Client: The target is the copper chaperone PCu(A)C from Gammaproteobacteria.

Target sequence: MKRTITALTLVISLAACSIESAPLVASDVHIMRPIPGASATAGYLSLTNTTGQPITITRVASPQFASVEMHESAIEDGISRMYPLPQVTVLPGQSVDFRRGGKHLMLRNPVNEFESVQLQFHAGVALVLTVDAAVED

Starting binder: QSILEEIIQNSDQPPEVVLDWAAKQGILPPDAEAAYVVEDEDGYVITYTVEALAKLYKAYEAYREEVRAQ

Co-folded model of the target and the binder:
Amino acid sequence: MKRTITALTLVISLAACSIESAPLVASDVHIMRPIPGASATAGYLSLTNTTGQPITITRVASPQFASVEMHESAIEDGISRMYPLPQVTVLPGQSVDFRRGGKHLMLRNPVNEFESVQLQFHAGVALVLTVDAAVED
Amino acid sequence: QSILEEIIQNSDQPPEVVLDWAAKQGILPPDAEAAYVVEDEDGYVITYTVEALAKLYKAYEAYREEVRAQ
Repeated sequence: MKRTITALTLVISLAACSIESAPLVASDVHIMRPIPGASATAGYLSLTNTTGQPITITRVASPQFASVEMHESAIEDGISRMYPLPQVTVLPGQSVDFRRGGKHLMLRNPVNEFESVQLQFHAGVALVLTVDAAVED
Repeated sequence: QSILEEIIQNSDQPPEVVLDWAAKQGILPPDAEAAYVVEDEDGYVITYTVEALAKLYKAYEAYREEVRAQ
């Protein structure tokens, strides 16, 4: 009596883990060109947190400027107030907008001539987003 | 009042940029109309009346148009 042994070939598929999305995403990026006689200009954008955890931005930098600050302006009862924002928190799945009449990036003292601006967003020690944009007139 | 607020809020440049430019032009208003800085846990606050700030915005836009025409 002959017993036929059927070899079961197990095919193990190794799926590589791929990074689906960046934790912080920028959209609607507008960097205003500094006019002659000004050493500062504004940046505007929307920041979206794609993660399930809060992201707190504590610092912004740019190779094209000596400093970048987060600021907010508001008008109440005929008074305009302007505040530095030492940090900005983007809640899970939410967006924070930097728009006219509200939050903005304050880009100070151009270091060199440039055709584009790079923005580097930090959450504590971690670089969480790099954005490249052309300047607008 | 709302017209003056619209001048400020419709600009592509926030107040701090216009103030920096105005300082370099030597046209900042006197202290009686000027901002004061108050430090707190969130940093300093710069405050202007809308009227004083809107005058600076008008000067800024006139300068900007002059430079563009060149």

Consultant: All structures and binding effects here are model predictions, so experiments might show something different.

Client: What do Q13M, D20E and K24E do to the binder?

Consultant: Predicted affinity increases, making this the best design so far. On the binder's second helix, E20 trades hydrogen bonds with target S39 for a salt bridge to target R108, while E24 bonds to both the side chain and backbone of S39. In the preceding loop, M13 stays against target M32 but loses the glutamine's hydrogen bonds. The longer acid's reach may help, though no substitution is isolated.

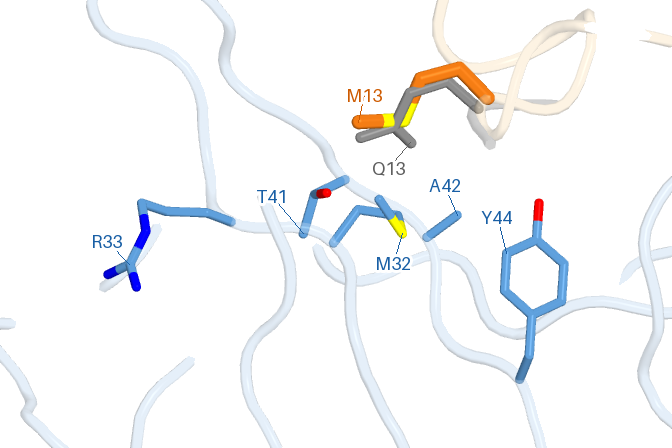
Q13M near target M32, T41 and A42, with the old side chain gray, the new one orange and target residues blue. Dashes in these pictures mark polar contacts in a single prediction; some don't hold up in repeat predictions, and the text doesn't count them.

Client: Building on that, what about I46L, T49Q and Y63L?

Consultant: The ranking hardly moves, so they are dropped. On the binder's second strand, L46 preserves the backbone pairing and packing with target M82, and position 49 remains peripheral. L63 still meets target I35, apparently managing without the tyrosine's hydrogen bond to P36.

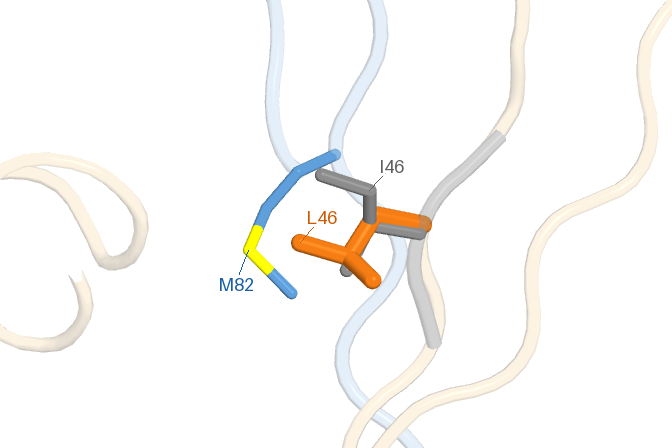
I46L beside target M82.

Client: And M13Q, Y44E and R64K?

Consultant: This variant ranks far worse, with no reliable placement on the target. The original side chains lie against target M32, P84 and I35, respectively. Replacing an aromatic ring with an acid beside P84 could be costly, but the cause is unresolved.

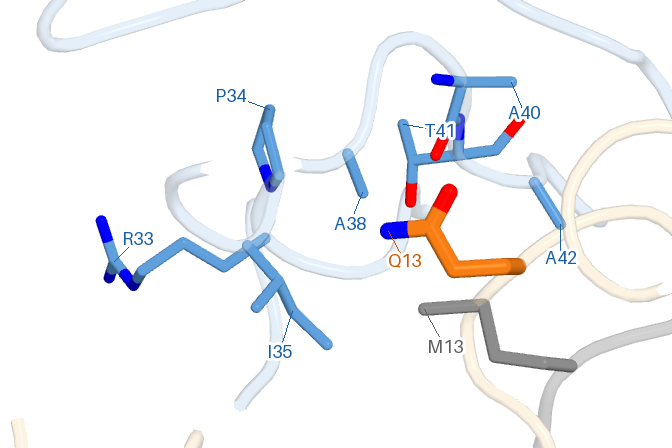
M13Q near target I35, T41 and A42, with the variant laid onto the earlier design's pose.

Client: How do N10E, D12P and V18I fare?

Consultant: Predicted affinity is essentially unchanged, and they are not kept. Binder positions 10 and 12 lose their hydrogen bond and salt bridge to target R100, suggesting these are dispensable. P12 retains the contacts with target M32 and Y44, while position 18 makes no lasting contact.

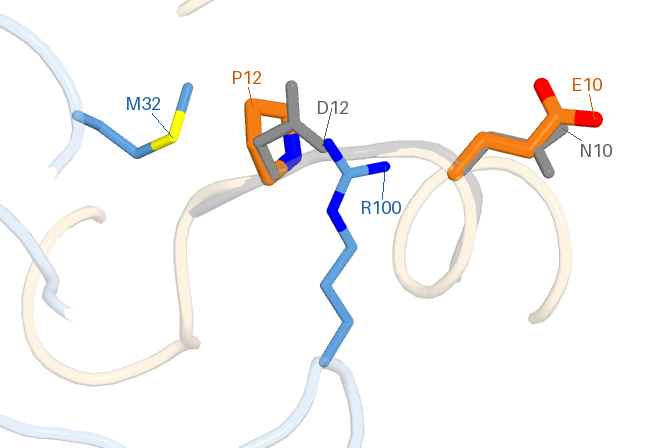
D12P and N10E near target M32 and R100.

Client: What about Y44K, V45T and T47E on the binder's second strand?

Consultant: They rank about level and are set aside. E47 adds a salt bridge to target R81, and T45 touches target Y83, but K44 only grazes target P84, where tyrosine packed. Gains and losses may cancel.

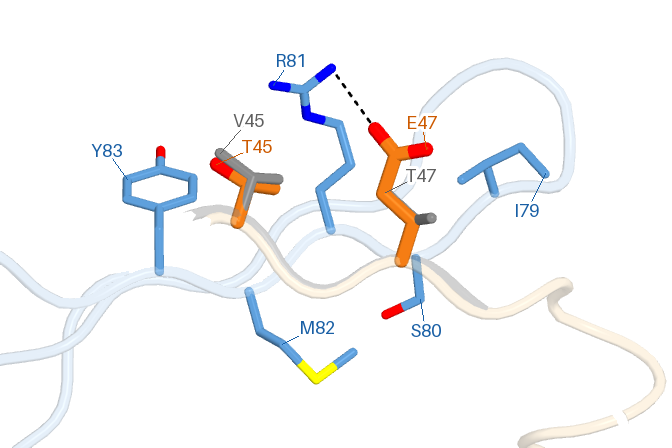
T47E and V45T along target I79 to Y83.

Client: What happens with I8S, E16V and Y44N?

Consultant: Predicted affinity decreases sharply, and no dependable pose emerges. Binder E16 hydrogen-bonds to target H71 and H104, which a valine side chain cannot do. The other substitutions remove large side chains from target I75 and P84, so all are suspects.

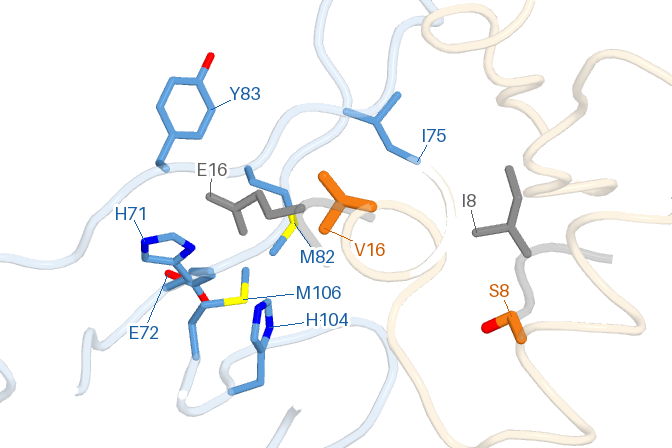
E16V and I8S near target H71, I75 and H104.

Client: And E16D, D40T and Y48I?

Consultant: This variant ranks better and becomes the best design so far. The shorter binder D16 still bonds to target H71 and H104, while binder E20 gains a hydrogen bond to target S39 and packing against M106 and R108. I48 keeps the backbone pairing with target S80 but loses contact with M82, and T40 is off the interface. Aspartate may seat the helix more snugly, though the credit cannot be divided.

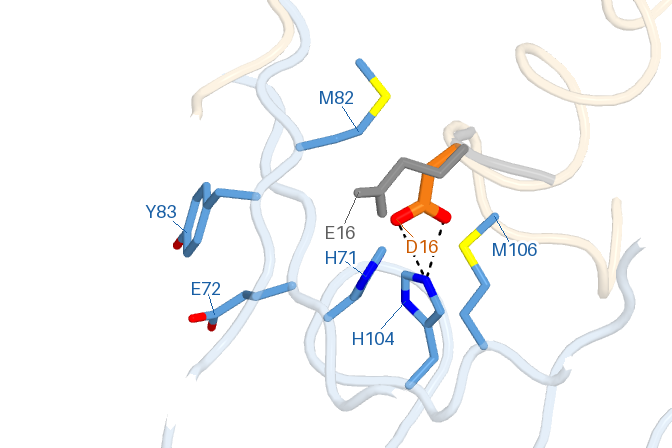
E16D beside target H71, M82, H104 and M106.

Client: From that design, what do D16N, L19H and Y63L give?

Consultant: A large decrease in predicted affinity. Neutral N16 holds target H71 but releases H104. Binder H19 loses leucine's packing on target M82, and L63 leaves target I35 and P36. Since Y63L was tolerated earlier, the second-helix substitutions look more responsible.

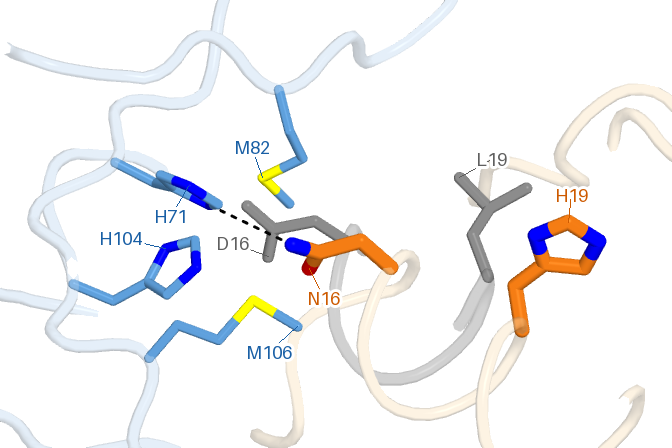
D16N and L19H near target H71, M82 and H104.

Client: How about D16Q, E20R and E24Q?

Consultant: The variant ranks worse. Binder Q16 touches target H71 without bonding to either histidine, and Q24 loses the bond to target S39's backbone. R20 places a positive charge beside target R108, probably replacing attraction with repulsion.

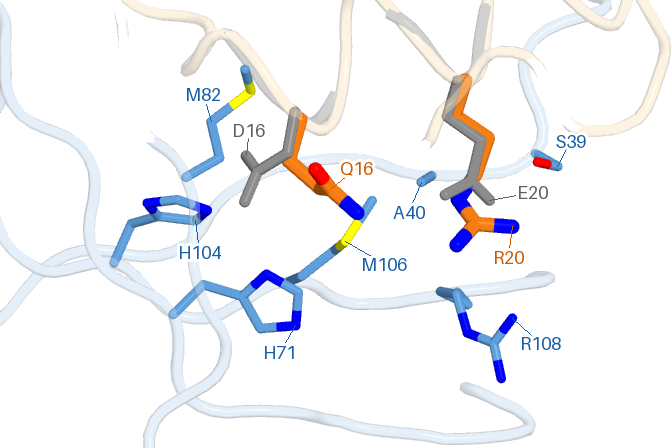
D16Q and E20R near target H71, H104 and R108.

Client: What comes of Q9L, I46F and R64K?

Consultant: Predicted affinity holds steady, so the best design so far stays. Binder L9 picks up target I75, F46 keeps its pairing and packing with target M82, and K64 still rests on target I35. There seems to be room for a ring at position 46, without evident benefit.

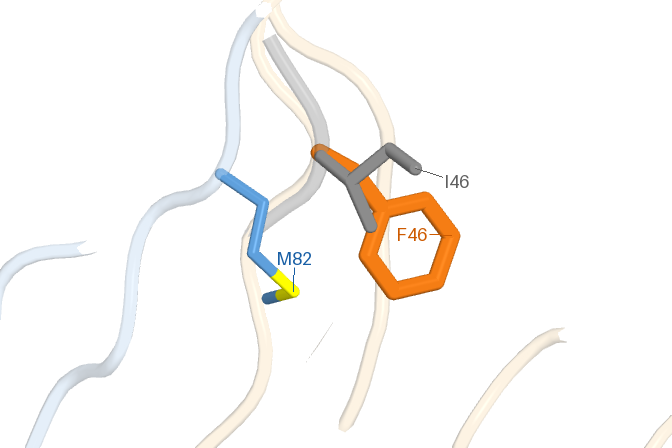
I46F beside target M82.

Client: And Q1N, D12S and Y60F?

Consultant: They leave the ranking much the same and are not adopted. Binder S12 gives up the salt bridge to target R100 but keeps the backbone bond to target Y44, as proline did. F60 covers target I35 without needing a hydroxyl, and the binder's first residue is marginal either way.

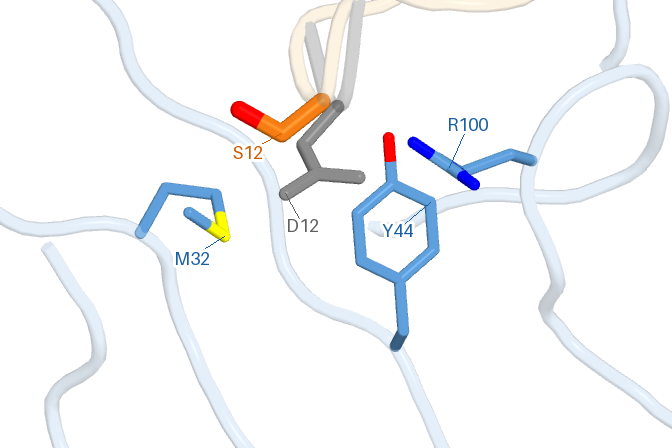
D12S near target M32, Y44 and R100.

Client: What do E20D, T49A and V50P do?

Consultant: Predicted affinity decreases. Binder D20 keeps the salt bridge to target R108 but no longer bonds to S39, and A49 leaves target I79. Where the binder's third helix begins, P50 loses packing on target I75 and I79 and the backbone bond to G78. Proline has no amide hydrogen to donate, which plausibly contributes.

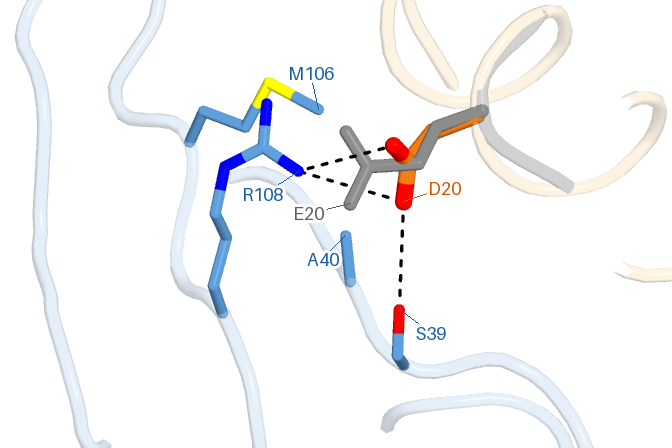
E20D near target S39, M106 and R108.

Client: What about D16K, Y44I and I46M?

Consultant: They rank far worse, leaving no trustworthy pose. Lysine puts a long, positive side chain where the binder's acid accepted hydrogen bonds from the target histidines. That is a likely mismatch, though the strand substitutions facing target P84 and M82 may also matter.

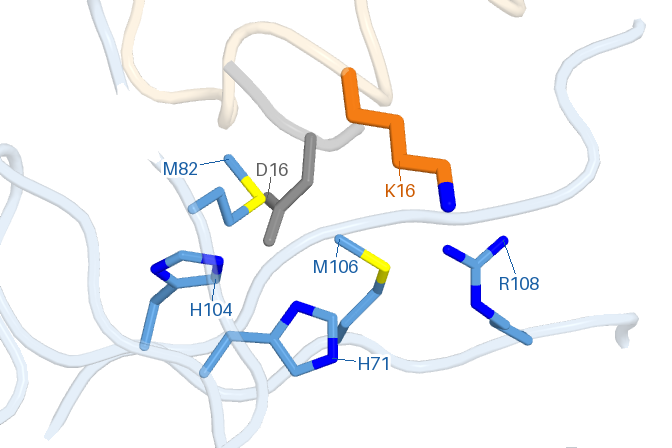
D16K near target H71, H104 and R108.

Client: How does the binder respond to E24G, I48V and L53S?

Consultant: Its predicted affinity decreases steeply. G24 loses the hydrogen bonds to target S39, although V48 stays paired with target S80. Binder L53 scarcely reaches the target, so serine there might instead disturb the fold, as might glycine in a helix. Binder L19 and V50 also lose packing on target M82 and I75, respectively.

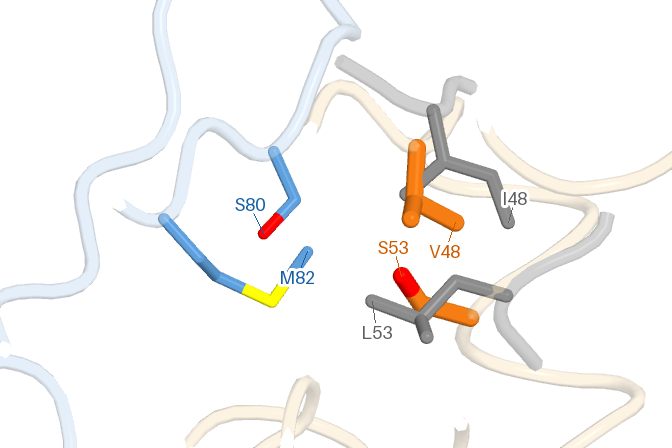
I48V and L53S near target S80 and M82.

Client: And Q9L, Y44N and I46Y?

Consultant: This variant ranks much worse. Binder N44 only brushes target P84, L9 is peripheral, and Y46 keeps its contacts with target M82. Farther away, binder E20 loses its bond to target S39 and its packing on R108. The contacts do not fully explain the drop, since K44 gave up similar packing without a net cost.

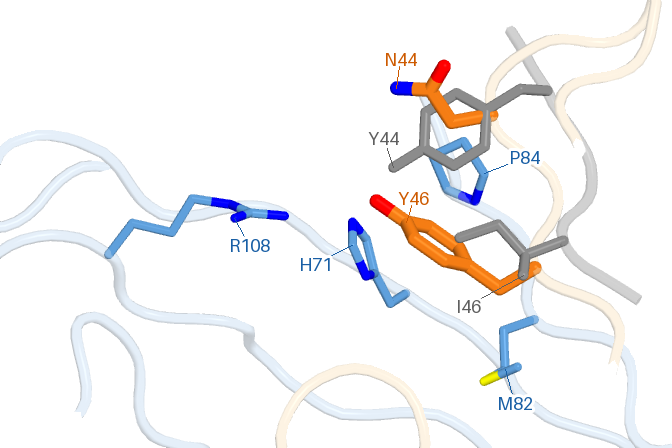
I46Y and Y44N near target M82 and P84.

Client: What is the effect of D16T, E24K and L53H?

Consultant: Predicted affinity decreases substantially. Binder T16 still lies against target M82 and M106 but bonds to neither histidine, and K24 loses the bonds to target S39. Binder H53 gains contacts with target S80 and M82, which apparently cannot compensate.

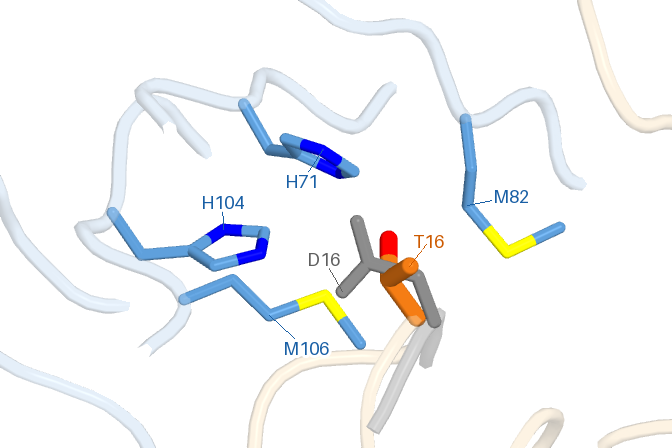
D16T beside target H71, M82, H104 and M106.

Client: What about D16N, L19R and I46M?

Consultant: The ranking is far worse, and the binder's placement is uncertain. The acid facing the target histidines is gone, and both branched hydrocarbon side chains on target M82 are replaced. Charged arginine seems poorly suited to that nonpolar spot.

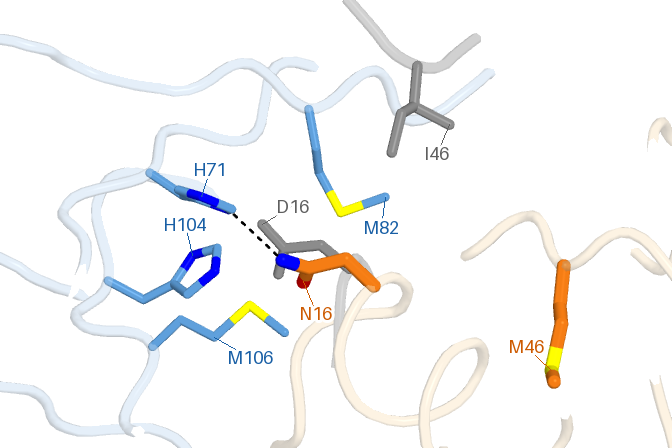
D16N and I46M near target H71, M82 and H104.

Client: And P14F, V17Q and E20W?

Consultant: Predicted affinity decreases greatly, with no credible pose. Binder P14 nestles against target A42 and H104, and V17 against T41 and M106, so larger residues may crowd these sites. Tryptophan also cannot form the salt bridge to target R108.

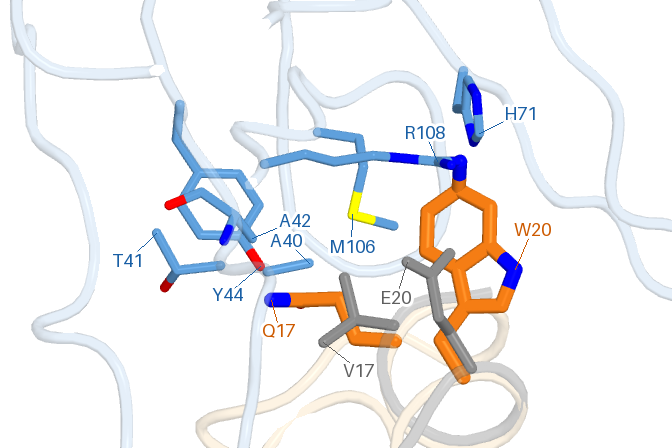
E20W and V17Q near target T41, M106 and R108.

Client: How do D16E, E24Q and I48V compare?

Consultant: They rank about the same and are not carried forward. Binder E16 bonds to target H71 but not H104, Q24 keeps a bond to target S39, and V48 adds packing on target M82. Either acid seems workable at position 16, so aspartate's earlier advantage is uncertain.

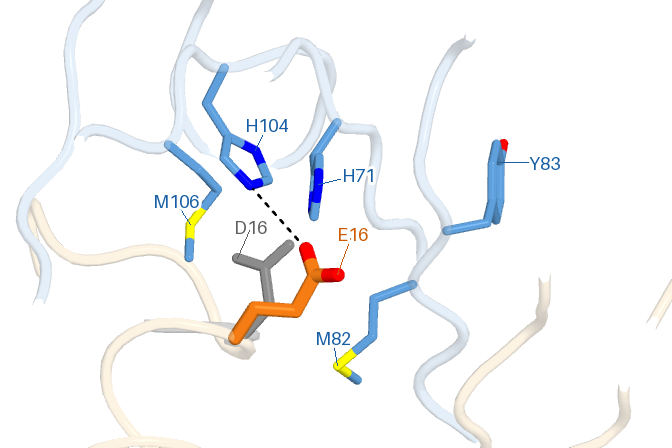
D16E beside target H71, H104 and M106.

Client: Which design is best overall?

Consultant: The one carrying Q13M, E16D, D20E, K24E, D40T and Y48I. It ranks far better than the start, and its interface is confidently predicted.

Final binder: QSILEEIIQNSDMPPDVVLEWAAEQGILPPDAEAAYVVETEDGYVITITVEALAKLYKAYEAYREEVRAQ

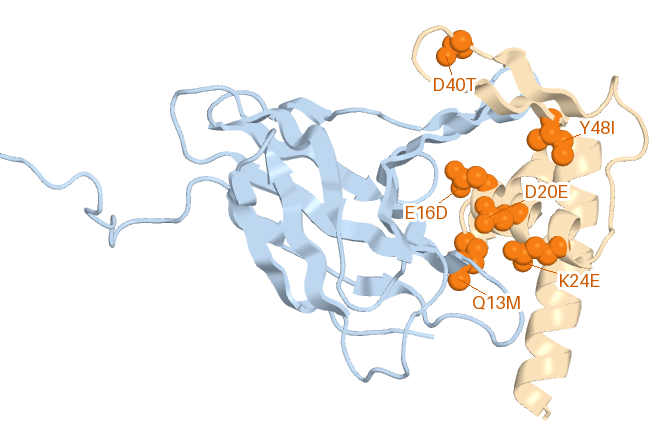
The whole final complex, with the target pale blue, the binder pale orange and side chains that differ from the start as orange spheres.

Client: So what does this target want from a binder?

Consultant: The predictions favor an acid at binder position 16, facing target H71 and H104. Every variant without one ranks lower, although each carries other substitutions too. They also favor glutamate at 20 for target R108, and glutamate or glutamine at 24 for target S39.

Around these, the best design has compact nonpolar residues at binder positions 14, 17 and 19, with methionine at 13 against target M32. Its strand pairs with target M82 and S80 through positions 46 and 48, and V50 extends that pairing to G78. Isoleucine, leucine or phenylalanine suits 46, while tyrosine is the safer choice at 44. Binder positions 12, 60 and 64 accept some variation.

The predictions suggest avoiding positive charge at 16 or 20, polar replacements at 19 or 53, added bulk at 14 or 17, glycine at 24 and proline at 50, though all of these are inferred from combined substitutions.